Q: How does an antibody grip a small protein whose strands display aromatic rings among charged side chains? The target is a CSD domain-containing protein from Nocardia.

Target sequence: MAKTTTAQQTESYGTVVWFDAAKGFGFIAPVDRRSIPVFVEFSNIELPGYRTLVAGQAVTFVRSFGRNGVEATRVRPITPG

Starting antibody Fv: VH: EVQLQQSGAELVRPGALVKLSCKASGFIYNLPFIHWVKQRPEQGLELIGWIYAGRGITIYDPKFQDKASITADTSSNTAYLQLSSLTSEDTAVYYCARYYGIYIDYWGQGTTLTVSS VL: DIKMTQSPSSMSASLGESVTITCKASRDIGNLLSWYQQKPWKSPKTLIYYNDNLEDGVPSRFSGSGSGQDYSLTISSLESDDTATYYCLQSKTKPPTFGSGTKLELK

Modelled complex:
């Protein structure tokens, strides 16, 4: 079920599986646990200053479909209210 | 047709250096992640490490940090595993495998390395 | 630093039976677990990804289940072709780690 992905205009919600701050990449597990984790590079993290994430961090993101497969774009941490 | 084609068997002497290759073909996507796995005779699978080929970024299992060097050539869709200071403990079959979505979806056929005096 | 405890290490079963192989992680891995089959003298083959999703071409008599720390591969209606060693792989951490394997033989 979850191997097929399409580019979407809408935001998706997920949790960071891990992110290597020194190497600038990681993976996000979508809240739909049947969807496979999505690759994220630091350049797609929308933060002022440091573009990094931490394991367990809640985020929103948009899927982008390209030459290297699906990756997360417009990745934004969700600030607890 | 999707394939990970590995280089042929190697017979080498202790202390030598060897470089194994893994060529990807038939994939819709570029070669983003290649995983290298070691299997000694009659033993289980051990992760050596993986490479994000587009950036040449590697992650190694700590046991292999001083033994293995993983590289890639994106123009030829080929990943490489270099093993140094070979000993009999390095005698094994070495597999390359592609990660997709944080799991392995394709395996190469394996390369047998024999380290013999 | 996640340890995967795979059990049993080996087992025998008869044609037509169902068997269950388990992997226990030392910490919650959030369904980030996959299963692989390795027949004698062959490279591994992917069976199941993300806990319970069958890879294309894998017979439906293979199924994955579990959550948290505890995961299982069930093979129903065993066939002689199922003689193999089965491995789990956790992908919660970098690098991921394999279970130690379960060798299944048919009587």
């Amino acid at each position: 079920m979850a191997k097929t992905t399409t580019a979407q205009q809408t935001e998706s919600y997920g949790t960071v599986v891990w992110f290597d701050a020194a190497k600038g990449f990681g993976f996000i597990a979508p809240v739909d646990r049947r969807s496979i984790p999505v690759f994220v590079e630091f350049s797609n993290i929308e933060l002022p200053g440091y573009r990094t994430l931490v394991a367990g961090q809640a985020v929103t993101f948009v899927r982008s479909f390209g030459r290297n497969g699906v990756e997360a774009t417009r990745v934004r941490p969700i600030t607890p209210g | 047709e999707v394939q990970l084609q590995q280089s042929g068997a190697e017979l080498v002497r202790p202390g030598a250096l060897v470089k194994l290759s893994c060529k990807a073909s038939g994939f819709i996507y570029n070669l983003p992640f290649i995983h290298w796995v070691k299997q000694r005779p009659e033993q289980g699978l051990e992760l050596i490490g993986w490479i994000y080929a587009g950036r040449g970024i590697t992650i190694y299992d700590p046991k292999f940090q001083d033994k293995a060097s993983i590289t890639a050539d994106t123009s030829s869709n080929t990943a490489y595993l270099q093993l140094s200071s070979l000993t009999s403990e390095d005698t094994a079959v070495y597999y390359c495998a592609r990660y997709y979505g944080i799991y392995i979806d394709y395996w190469g056929q394996g390369t047998t390395l024999t380290v013999s005096s | 630093d996640i340890k995967m405890t795979q059990s049993p290490s080996s087992m025998s079963a008869s044609l037509g039976e169902s068997v269950t192989i388990t992997c226990k992680a030392s910490r919650d891995i959030g369904n980030l677990l996959s299963w692989y089959q390795q027949k004698p003298w062959k490279s591994p083959k992917t069976l199941i990804y993300y806990n319970d999703n069958l890879e294309d071409g894998v017979p439906s008599r293979f199924s994955g289940s579990g959550s948290g720390q505890d995961y299982s591969l069930t093979i129903s209606s065993l066939e002689s072709d199922d003689t193999a060693t089965y491995y789990c792989l956790q992908s919660k951490t970098k690098p991921p780690t394999f279970g130690s394997g379960t060798k299944l033989e048919l009587k």

A: It has to cover those rings while giving nearby charges a partner or access to water. All structures and binding effects here are inferred by computation, not observed. Binder residues are labelled heavy or light, and the rest belong to the target. Numbering runs sequentially along each chain.

Q: Heavy Y52, in CDR-H2, rests against F39. Will heavy Y52L let the binder engage the target more strongly?

A: No, about as strongly, by prediction. Leucine still meets F39, suggesting that this contact doesn't require a ring. The starting design remains the baseline.

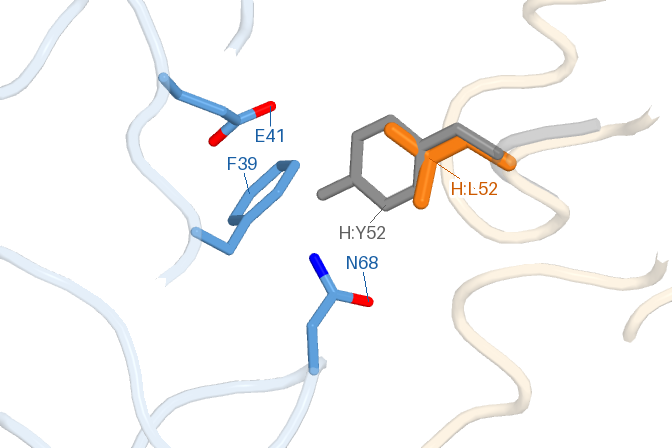
Heavy Y52L near F39, E41 and N68, with the old side chain gray, the new one orange and target residues blue. Here and below, any dashes link polar atoms that lie close in one sampled model; the text follows the consensus of the predictions, so the two can differ.

Q: The backbone of heavy T58 hydrogen-bonds to K23, and heavy G101 in CDR-H3 grazes I36 and P37. Will the target be bound less tightly after heavy T58W and G101I?

A: Yes, far less tightly in the model, so both are dropped. No reliable pose emerges. Either larger side chain might crowd the interface, but their effects can't be separated.

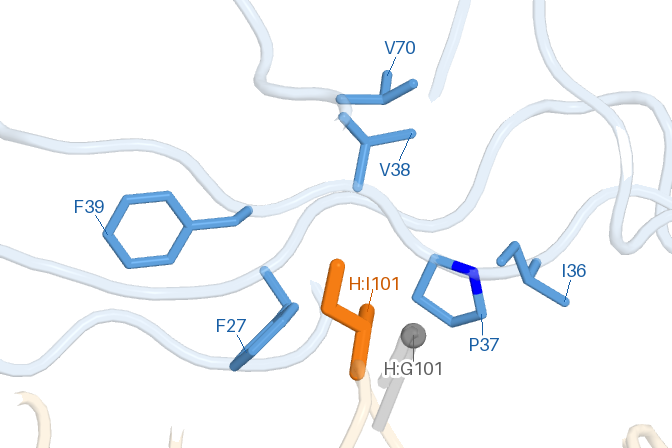
Heavy G101I laid onto the baseline pose, with target residues including F27, I36 and P37.

Q: Heavy I57, in CDR-H2, lies against K23 and F25. Tell me whether heavy I57S affects binding.

A: It seems to: predicted binding weakens, and the baseline stands. Serine reaches the same residues, but a small polar group probably covers the ring and lysine's hydrocarbon stem less well.

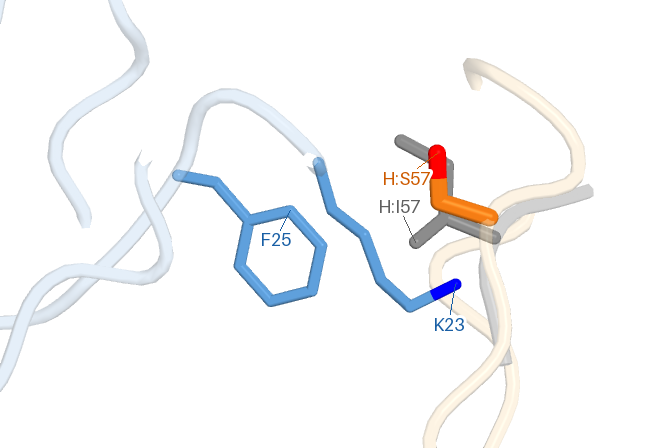
Heavy I57S beside K23 and F25.

Q: Heavy I59 also contacts K23 and F25, while heavy Y103 brushes I36 and light T93 brushes W18. Are heavy I59A, heavy Y103P and light T93V together likely to hurt the interaction?

A: Yes, they are predicted to hurt it badly, and none is kept. The pose is uncertain. Alanine may lose nonpolar coverage, and proline may distort CDR-H3.

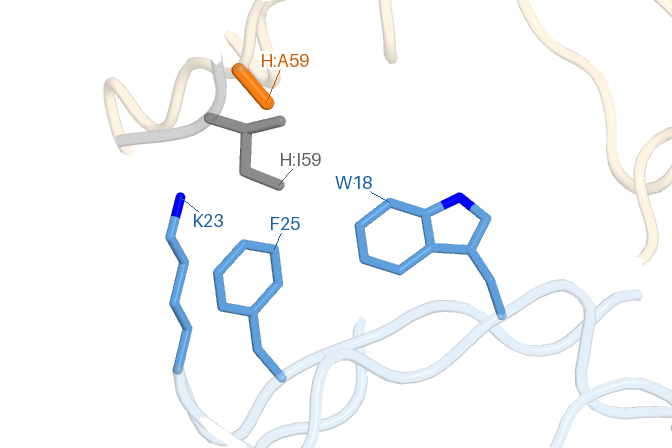
Heavy I59A with W18, K23 and F25.

Q: Light Y49, in the framework, sits against I36, and light Y50 in CDR-L2 against R33 and S35. Sort light Y49R plus Y50D into one of three bins: stronger binder, weaker binder, or no change.

A: Weaker binder, as computed, so the tyrosines stay. There is no dependable pose to inspect. Aspartate could in principle pair with R33, but losing two broad rings may cost more than that offers.

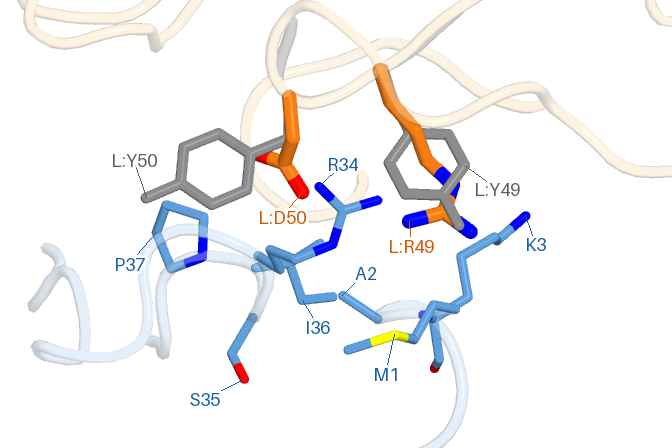
Light Y49R and Y50D laid onto the baseline pose, with target residues including R34, S35, I36 and P37.

Q: Heavy W50 leans on W18, heavy I57 on K23 and F25, and light S91 just reaches V17 and W18. Would heavy W50D, heavy I57V and light S91T hurt how this binder sticks?

A: Yes, they're predicted to hurt greatly, and the baseline holds. The design can't be placed with confidence. Putting a charge where tryptophan covers W18 is the most drastic change, though it isn't tested alone.

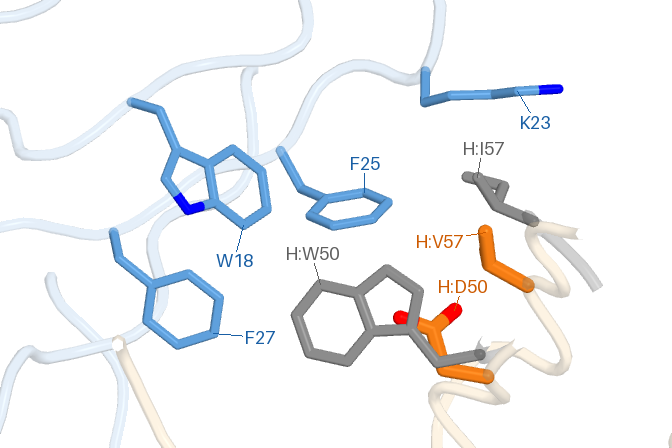
Heavy W50D and I57V with W18, K23, F25 and F27.

Q: Heavy L31 in CDR-H1 has no lasting target contact, and light N31 in CDR-L1 only skims R33. Will heavy L31P and light N31Y let the binder engage more strongly?

A: Yes, more strongly in the prediction, and this design becomes the baseline. Light Y31 now lies against R33, plausibly because an aromatic face suits arginine's flat, charged end. Heavy P31 still makes no steady contact but could help by shaping its loop.

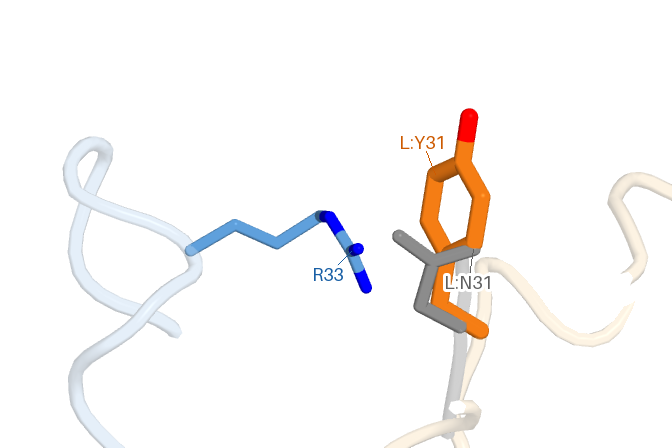
Light N31Y beside R33.

Q: Light K92, in CDR-L3, makes glancing contact with V17 and W18. Will the target be bound less tightly after light K92F?

A: Yes, less tightly, as modelled, so the baseline is unchanged. Phenylalanine touches the same pair just as faintly, and the contacts don't explain the loss.

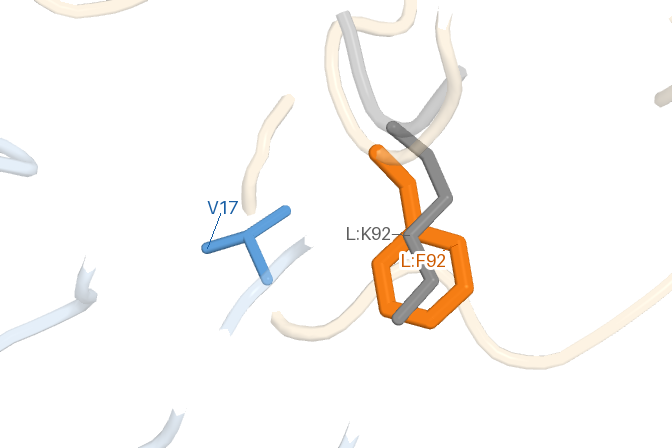
Light K92F beside V17.

Q: Heavy P32 grazes N68, and heavy G101 grazes I36 and P37. Tell me whether heavy P32Y with G101L affects binding.

A: It seems to: predicted binding weakens sharply, and neither is kept. Heavy Y32 has no stable contact, while heavy L101 presses against F27 and I36. More contact isn't necessarily a better fit, and the loops may depend on proline's rigidity or glycine's small size.

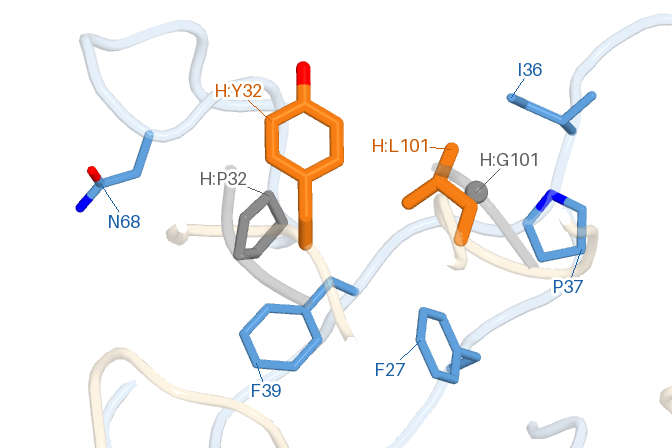
Heavy P32Y and G101L with F27, I36, P37, F39 and N68.

Q: Heavy R55 forms a salt bridge with E41, and light D52 forms one with R33. Light Y50 covers R33, S35, I36 and P37. Are heavy R55L, light Y50Q and light D52W likely to hurt the interaction?

A: Yes, the expected damage is large, so all are discarded. No trustworthy pose results, but neutral side chains can't preserve those salt bridges, and glutamine probably covers the target loop less well than tyrosine.

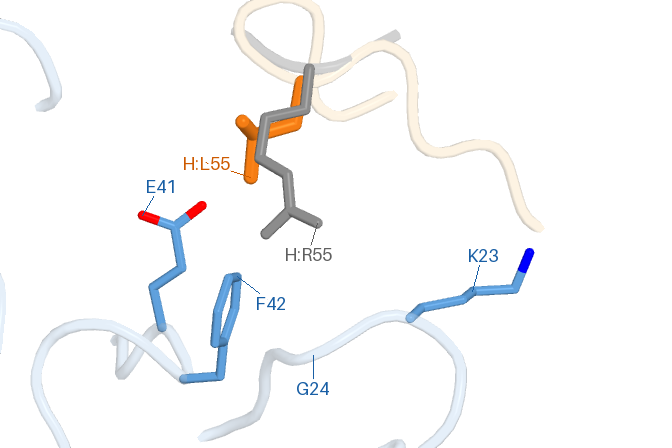
Heavy R55L laid onto the baseline pose, near K23, G24, E41 and F42.

Q: Heavy I57 still meets K23 and F25, and heavy I102 in CDR-H3 sits on F27 and P37. Which bin fits heavy I57S plus I102L: stronger, weaker, or no change?

A: No change is predicted, and the baseline stays. Heavy L102 adds V17 to its contacts and heavy Y29 gains F65, but heavy S57 only brushes F25. Light Y49 loses I36, and light Y50 loses R33 and S35. The gains and losses may cancel.

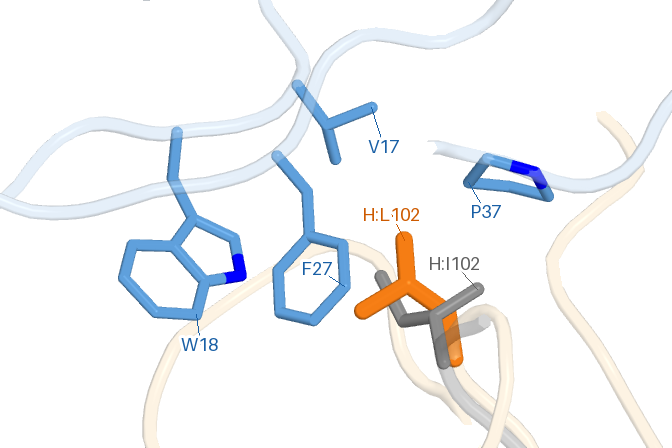
Heavy I102L among V17, W18, F27 and P37.

Q: Heavy Y99 skims F27, heavy I102 rests on F27 and P37, and light K92 grazes V17 and W18. Would heavy Y99V, heavy I102L and light K92F hurt how the binder sticks?

A: No, they're actually predicted to help, and all three enter the baseline. Heavy L102 spans V17, F27 and P37, heavy V99 has no steady contact, and light F92 remains marginal. Heavy Y100 gains a hydrogen bond to the V70 backbone, while light Y50 loses I36. CDR-H3 may be settling better, but the credit belongs to the combination, which includes a mutation that is unfavorable alone.

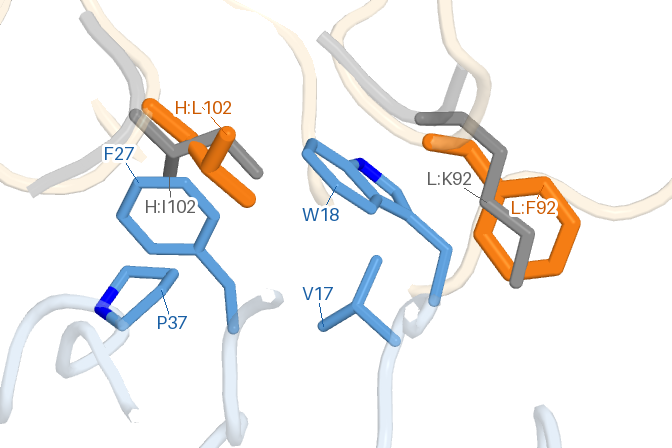
Heavy I102L and light K92F with V17, W18, F27 and P37.

Q: With heavy I57 on K23 and F25, and light F92 just reaching V17 and W18, will heavy I57Y and light F92L make the binder engage more strongly?

A: No, about as strongly in the model, so neither is adopted. Heavy Y57 keeps F25 and trades K23 for contact and a hydrogen bond with E41. Heavy Y52 also meets and hydrogen-bonds to N68. Such bonds may gain little because they replace bonds to water.

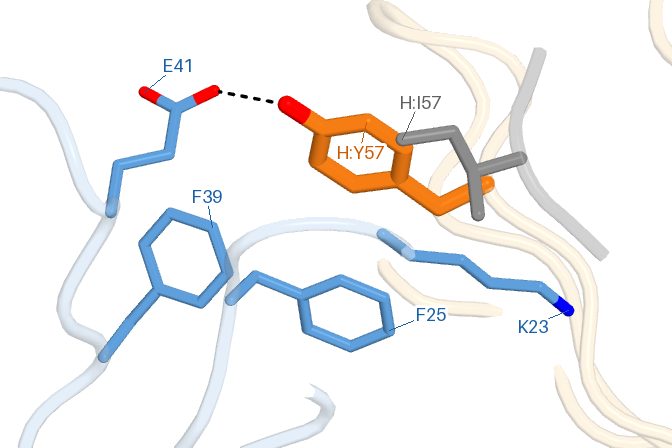
Heavy I57Y with K23, F25, F39 and E41.

Q: Heavy I59 contacts K23 and F25, light Y31 lies on R33, and light S91 skims V17 and W18. Will the target be bound less tightly after heavy I59Y, light Y31Q and light S91V?

A: No, about equally tightly, as computed, and the baseline stands. Heavy Y59 loses steady contact, light Q31 hydrogen-bonds to R33, and light V91 stays peripheral. Heavy L102 picks up W18 as heavy W50 loses it, and light K94 no longer nestles against D20. The interface seems to exchange contacts of similar worth.

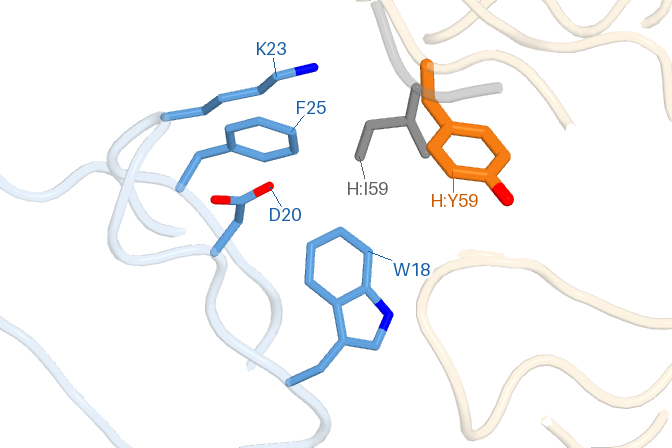
Heavy I59Y with W18, D20, K23 and F25.

Q: Light P95, in CDR-L3, has no persistent contact with the target. Tell me whether light P95L affects binding.

A: It seems to: predicted binding improves, and the mutation is kept. Leucine makes no steady contact either, so the effect is presumably indirect, perhaps through how the two chains fit together. Heavy Y52 gains contact with F25 and a hydrogen bond to E41, and heavy R55 bonds to the K23 backbone. Heavy I59 lets go of K23 and F25.

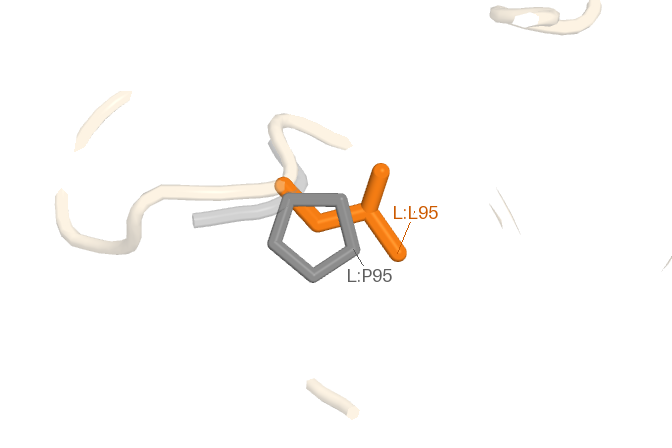
Light P95L, with no target residue close enough to be drawn.

Q: Which design is best overall?

A: The one carrying heavy L31P, Y99V and I102L with light N31Y, K92F and P95L. It is predicted to bind far better than the start, with a confidently modelled interface.

Final design: VH: EVQLQQSGAELVRPGALVKLSCKASGFIYNPPFIHWVKQRPEQGLELIGWIYAGRGITIYDPKFQDKASITADTSSNTAYLQLSSLTSEDTAVYYCARVYGLYIDYWGQGTTLTVSS VL: DIKMTQSPSSMSASLGESVTITCKASRDIGYLLSWYQQKPWKSPKTLIYYNDNLEDGVPSRFSGSGSGQDYSLTISSLESDDTATYYCLQSFTKLPTFGSGTKLELK

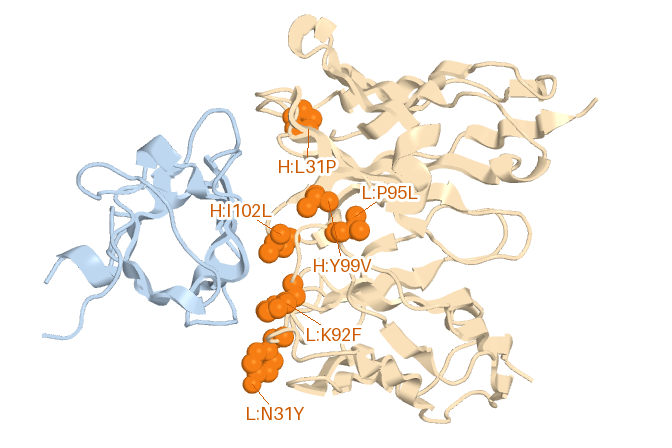
The whole final complex, with the target pale blue, the binder pale orange and side chains that differ from the start as orange spheres.

Q: What does this target want from a binder?

A: The predictions favor aromatic and aliphatic cover over its exposed rings. Heavy F33 lies on F25, F27 and F39, heavy W50 on W18 and F25, and heavy L102 on V17, F27 and P37. Heavy position 57 seems to prefer a sizeable side chain over F25, while heavy 52 tolerates leucine in the starting design.

Around that patch, they favor complementary charges, heavy R55 for E41 and light K94 for D20. Tyrosines line the target's loops: heavy Y29 at R67 through G69, heavy Y100 and light Y49 at I36, and light Y31 and Y50 at R33.

They disfavor designs that enlarge heavy G101, put a charge at heavy 50, strip the light Y49 and Y50 rings or remove the salt bridges to E41 and R33, though each warning rests on combined mutations. They also favor looking beyond direct contacts, since a position such as light 95 can alter how other residues meet the target.